The target was the phage gp6-like head-tail connector protein, with the sequence: MNAIPTDQGMQHLRADDDDRDYVELLLSAAEDSAAQFMNRRFYADPDLLGEAVLDGTAGVDPIVINPSVRAACLLILGSLYSNREDVVVGAGSTELPLGSRSLLTPYRIGMGV

The starting design was a minibinder of 92 residues: SHYYKKGRKLSGLPKVSFEMMEELAQVALEMIEYEYPGVELSVDVEYDEDEGEYDLEIEGEAEESVSKESLIAAVDEAIEIIENFAQAANAR

The site was a largely helical surface of the target. Pro67, Ala71, Leu74, Leu75 and Leu103 formed a hydrophobic patch, flanked by a polar stretch that included Asp7, Gln8, Gln11 and His12. All structures and effects described here were predicted, and none rests on a binding measurement.

From the binder's first helix, Glu23, Leu24, Val27 and Met31 lay on this patch, while Met20 met target Leu98, and Glu30 and Tyr34 faced the polar stretch. The second helix added Phe85 to the patch, and the terminal Arg92 rested against target Ser102. Each mutant was compared with its parent, the best design up to that point.

Mutating Tyr34 to His caused a large predicted loss of affinity. The tyrosine had lain against target Asp7, Gln8 and Gln11, whereas the mutant could not be placed on the target with confidence. Histidine is also aromatic and can form hydrogen bonds, but its smaller ring may have covered too little of this surface.

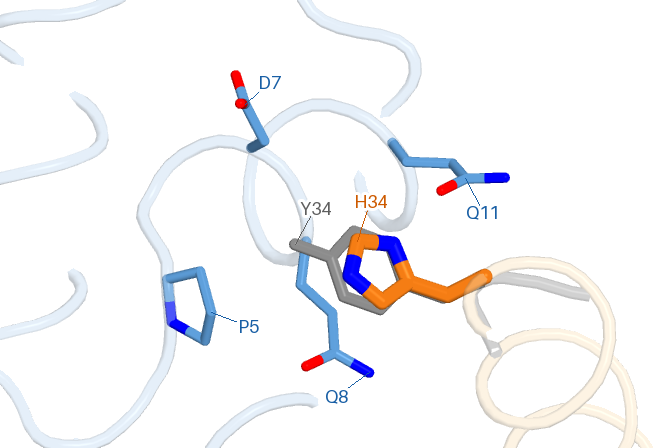
Binder Tyr34 to His beside target Pro5, Asp7, Gln8 and Gln11, with the old side chain in gray, the new one in orange and the target residues in blue. Only one of the repeated predictions is pictured each time, with dashes for its possible hydrogen bonds; the text follows the consensus of the predictions, so the two can differ.

Ala89 to Val, in the second helix, left predicted affinity essentially unchanged. Alanine had only grazed target Ser102, and valine made fuller contact with it. Elsewhere, binder Met20 reached target Gly99 while binder Val27 lost target Leu75, so the changes may have offset one another. The parent was retained.

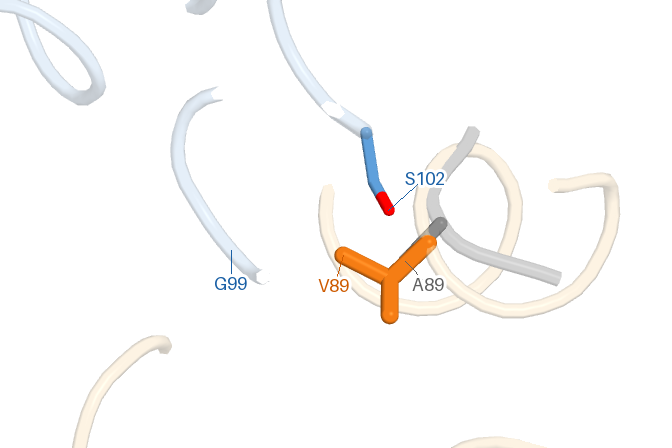
Binder Ala89 to Val, with target Gly99 and Ser102.

At the C terminus, Arg92 to Lys made no appreciable difference to predicted affinity and was not kept. Both side chains lay against target Ser102, suggesting that one long, positively charged residue could stand in for the other.

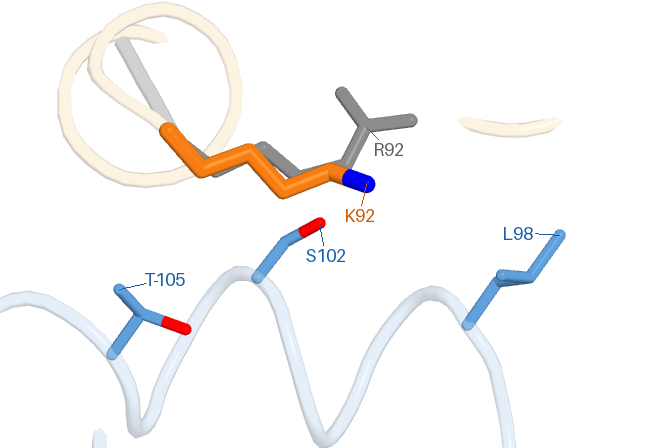
Binder Arg92 to Lys near target Leu98, Ser102 and Thr105.

Predicted affinity fell sharply on mutation of Phe85 to Trp. Phenylalanine had sat among target Pro67, Ser68, Ala71 and Leu103, and no reliable complex was obtained with tryptophan. This mostly nonpolar niche probably had room for a phenyl ring but not for the larger indole.

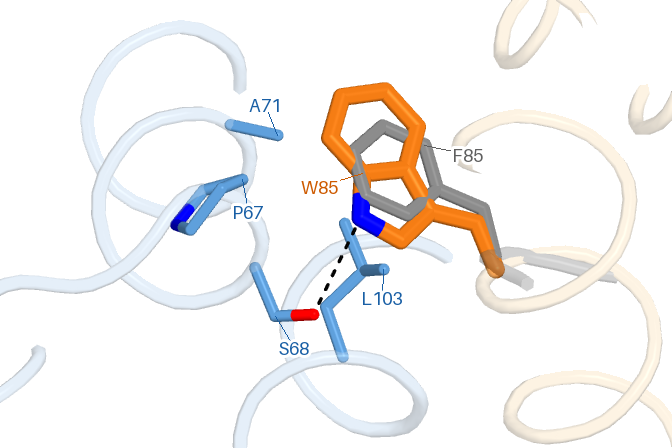
Binder Phe85 to Trp among target Pro67, Ser68, Ala71 and Leu103.

In the first helix, Val27 to Tyr produced a large predicted loss. Valine had fitted against target Ala71, Leu74 and Leu75, but the mutant's position on the target was uncertain. A long aromatic side chain with a polar tip was presumably hard to accommodate between closely packed helices.

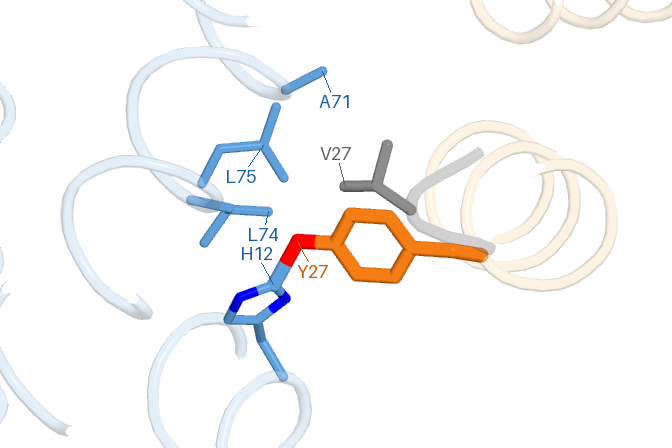
Binder Val27 to Tyr, with target His12, Ala71, Leu74 and Leu75.

With the mutation Ala89 to Ile, predicted affinity fell. Isoleucine reached target Ser102 and Leu103, where alanine had merely brushed the serine, but binder Val27 lost its contact with target Leu74. As with valine at position 89, a local gain came with a loss on the first helix, and the larger isoleucine may have disturbed the fit enough to outweigh what it added.

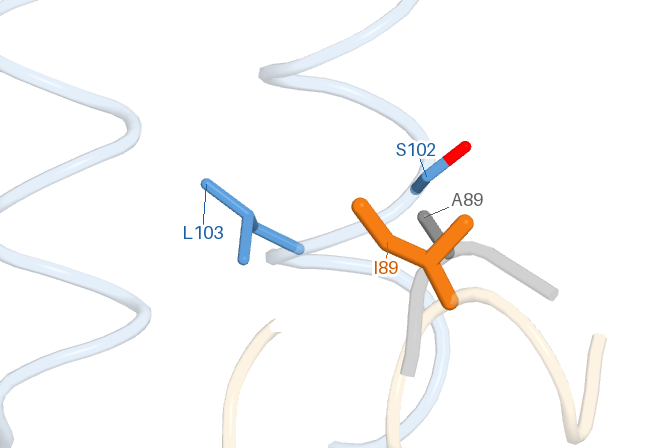
Binder Ala89 to Ile beside target Ser102 and Leu103.

The Tyr34 to Gln mutant showed a steep fall in predicted affinity. The ring's contacts with target Asp7, Gln8 and Gln11 gave way to a poorly defined complex. Although an amide can pair with such polar neighbours, it apparently could not replace a broad, rigid aromatic face.

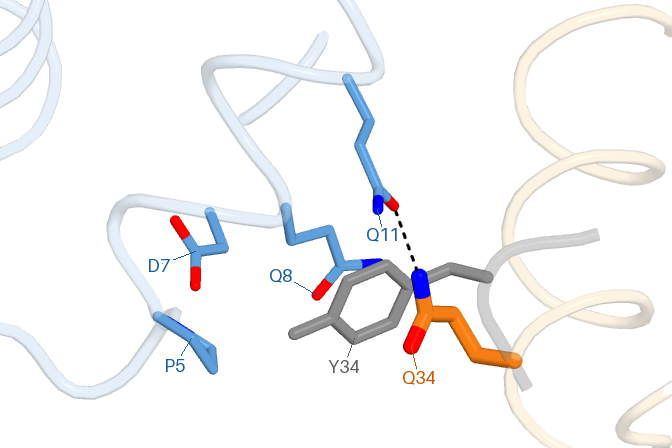
Binder Tyr34 to Gln, with target Pro5, Asp7, Gln8 and Gln11.

Changing Val27 to Ala led to a large predicted loss, and the mutant had no dependable placement. A methyl group was probably too short to fill the space that valine had occupied against target Ala71, Leu74 and Leu75. Together with the tyrosine result, this suggested a narrow size preference at position 27.

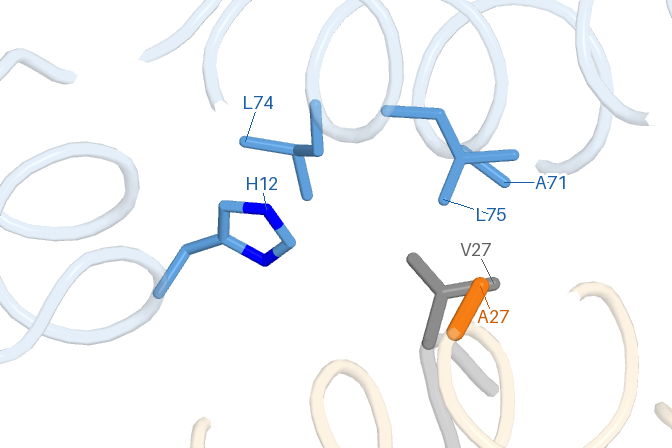
Binder Val27 to Ala facing target His12, Ala71, Leu74 and Leu75.

On mutation of Ala88 to Ile, in the second helix, predicted affinity rose. Alanine had scarcely reached target Ser102 and Pro106, whereas isoleucine settled against Leu103 and Pro106. The branched hydrocarbon probably extended the hydrophobic interface beside binder Phe85, and unlike isoleucine at position 89 it cost no contact elsewhere. This mutant became the parent.

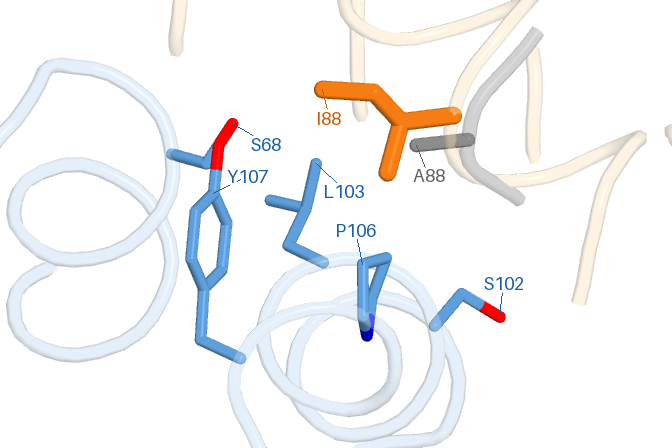
Binder Ala88 to Ile, with target Ser68, Ser102, Leu103, Pro106 and Tyr107.

Met31 to Trp brought a large predicted loss. Methionine had nestled among target Pro67, Arg70, Ala71 and Leu74, and with tryptophan no convincing bound arrangement emerged. A flexible, unbranched side chain can follow an uneven surface, which the rigid indole was probably unable to do.

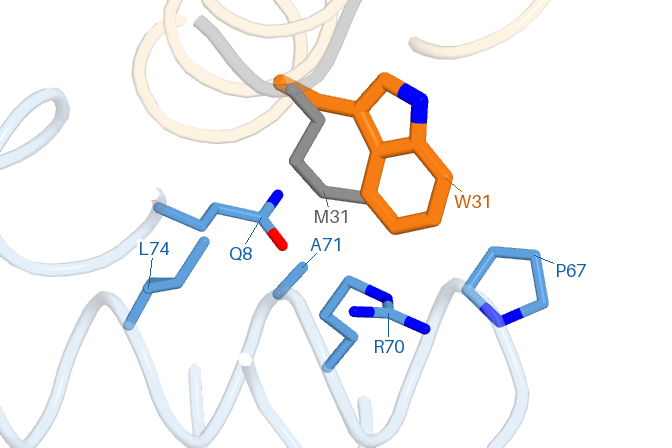
Binder Met31 to Trp among target Gln8, Pro67, Arg70, Ala71 and Leu74.

Mutating Arg92 to Asn gave a predicted gain. In the parent, arginine both touched target Ser102 and formed a hydrogen bond with it. Asparagine bonded to the backbone of that serine and lay against target Thr105. Its short amide may have suited a close approach to the main chain better than the long arginine or lysine. Asn92 was carried forward with Ile88.

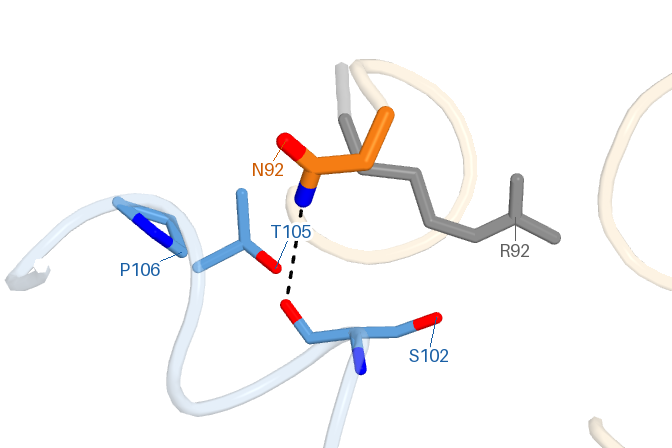
Binder Arg92 to Asn beside target Ser102, Thr105 and Pro106.

For Tyr34 to Glu, predicted affinity fell far below that of the parent. The complex could no longer be modelled with confidence once the ring lying on target Asp7, Gln8 and Gln11 was removed. Repulsion from Asp7 may have contributed, but histidine and glutamine had also given large losses, so the missing tyrosine ring was the simpler explanation.

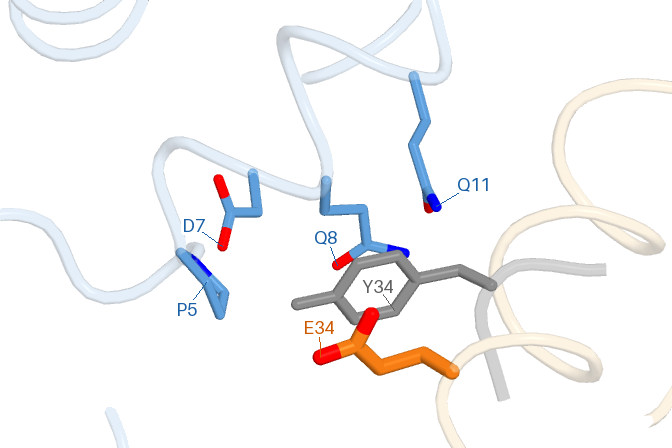
Binder Tyr34 to Glu near target Pro5, Asp7, Gln8 and Gln11.

Ile88 to Leu was roughly neutral for predicted affinity. Leucine kept the contact with target Pro106 but not that with Leu103, which suggested that a sizeable aliphatic group against the proline supplied much of the benefit over alanine. Isoleucine remained in the parent.

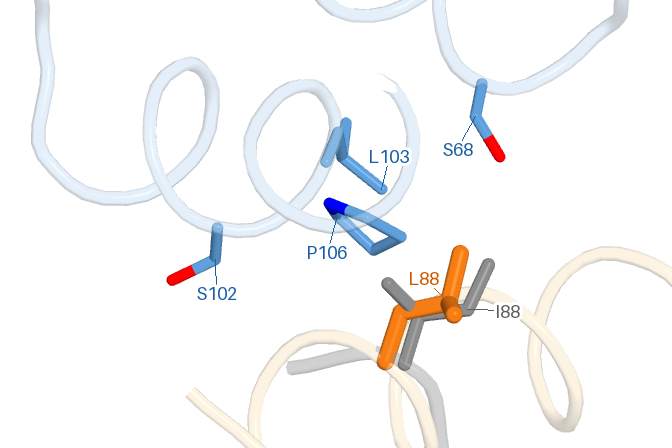
Binder Ile88 to Leu, with target Ser68, Ser102, Leu103 and Pro106.

In the first helix, Glu23 to Phe resulted in a large predicted loss. The parent's glutamate lay against target Leu75 and formed a hydrogen bond with the backbone of Gly99, and phenylalanine kept only the leucine contact. Binder Leu24 also parted from target Leu103, and binder Val27 and Met31 from target Leu74. The ring may therefore have shifted the helix on the hydrophobic patch.

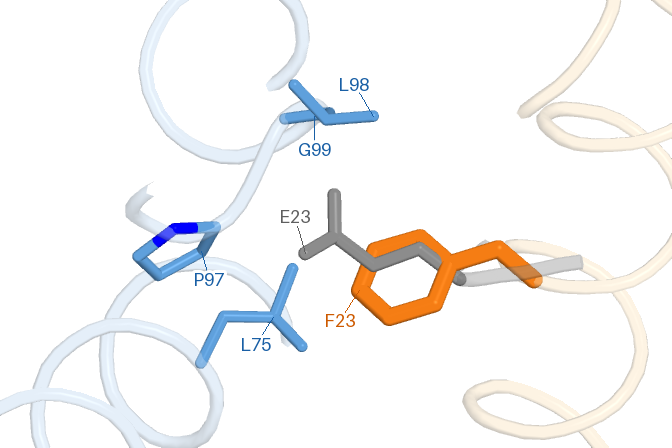
Binder Glu23 to Phe near target Leu75, Pro97, Leu98 and Gly99.

Shortening Glu30 to Asp made predicted affinity rise. Aspartate preserved the hydrogen bond to target His12, while also packing against that residue and forming a salt bridge with target Arg14. In addition, the backbone of binder Glu33 gained a hydrogen bond to target Gln11 and binder Asn92 reached target Pro106, although binder Phe85 lost target Ser68. Holding the same charge on a shorter side chain seemed to allow a closer fit to the polar stretch. The mutation joined Ile88 and Asn92 in the parent.

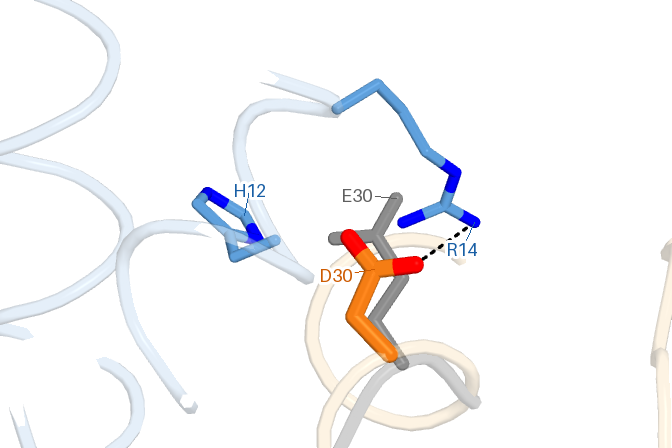
Binder Glu30 to Asp, with target His12 and Arg14.

After mutation of Glu33 to Ala, predicted affinity held about steady. The salt bridge to target Arg14 and the backbone hydrogen bond to target Gln11 disappeared, leaving only a glancing contact with the glutamine. Binder Glu23 also lost its contacts with target Leu75 and Gly99. The contacts did not explain why this cost so little, and the parent kept Glu33.

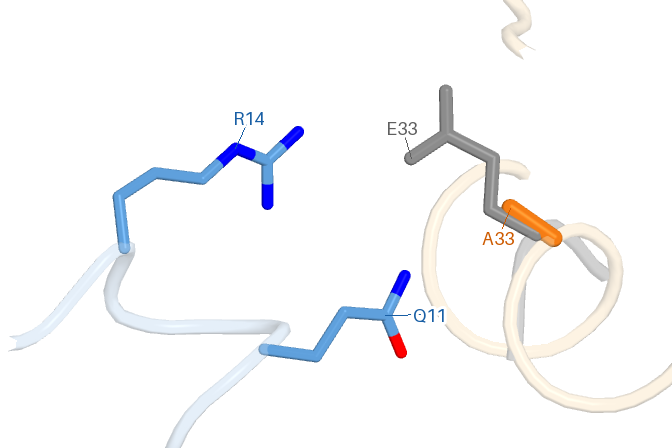
Binder Glu33 to Ala beside target Gln11 and Arg14.

With Met31 to Phe, predicted affinity fell steeply. Phenylalanine touched target Pro67, Arg70, Ala71 and Leu74 just as methionine had, and the only contact lost was between binder Glu23 and target Leu75. This hardly accounted for the size of the fall, although the similar outcome with tryptophan suggested that rigid aromatic rings fitted poorly here.

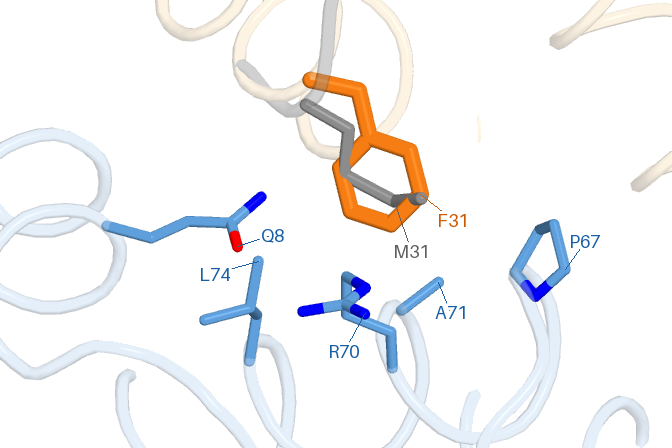
Binder Met31 to Phe, with target Gln8, Pro67, Arg70, Ala71 and Leu74.

The best design of the series combined Glu30 to Asp, Ala88 to Ile and Arg92 to Asn. It showed a large predicted gain over the starting design, and its interface was modelled with confidence. Its sequence was: SHYYKKGRKLSGLPKVSFEMMEELAQVALDMIEYEYPGVELSVDVEYDEDEGEYDLEIEGEAEESVSKESLIAAVDEAIEIIENFAQIANAN

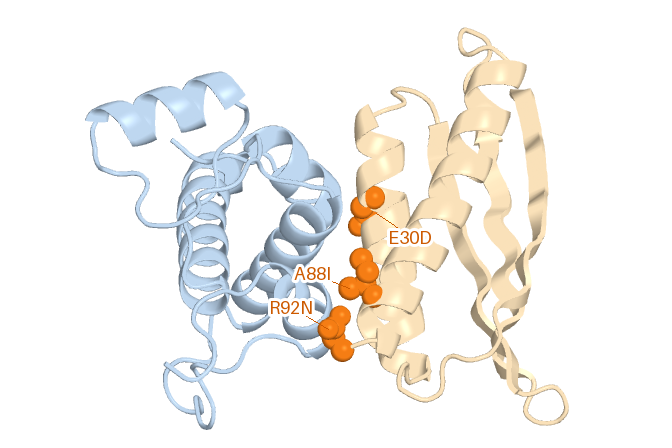
The final complex, with the target in pale blue, the binder in pale orange and the side chains of binder Asp30, Ile88 and Asn92 as orange spheres.

Overall, the predictions favored a binder that covered the target's hydrophobic patch with closely sized side chains: a compact valine at position 27, a flexible methionine at 31 and a phenylalanine at 85. An isoleucine or leucine at 88 extended this cover to target Pro106. Along the polar stretch they favored tyrosine at 34 over every replacement tried, together with a short acidic residue at 30 to meet target His12 and Arg14. At position 92, a small amide near target Thr105 and Pro106 was preferred to a long basic side chain, whereas the salt bridge from position 33 appeared dispensable.

The changes to avoid, by the same predictions, were aromatic rings at binder positions 23, 27 and 31, a larger ring at 85, alanine at 27, isoleucine at 89 and smaller polar residues at 34. Added bulk gave a predicted gain only at position 88, where it reached nonpolar target surface without disturbing the packing of the first helix.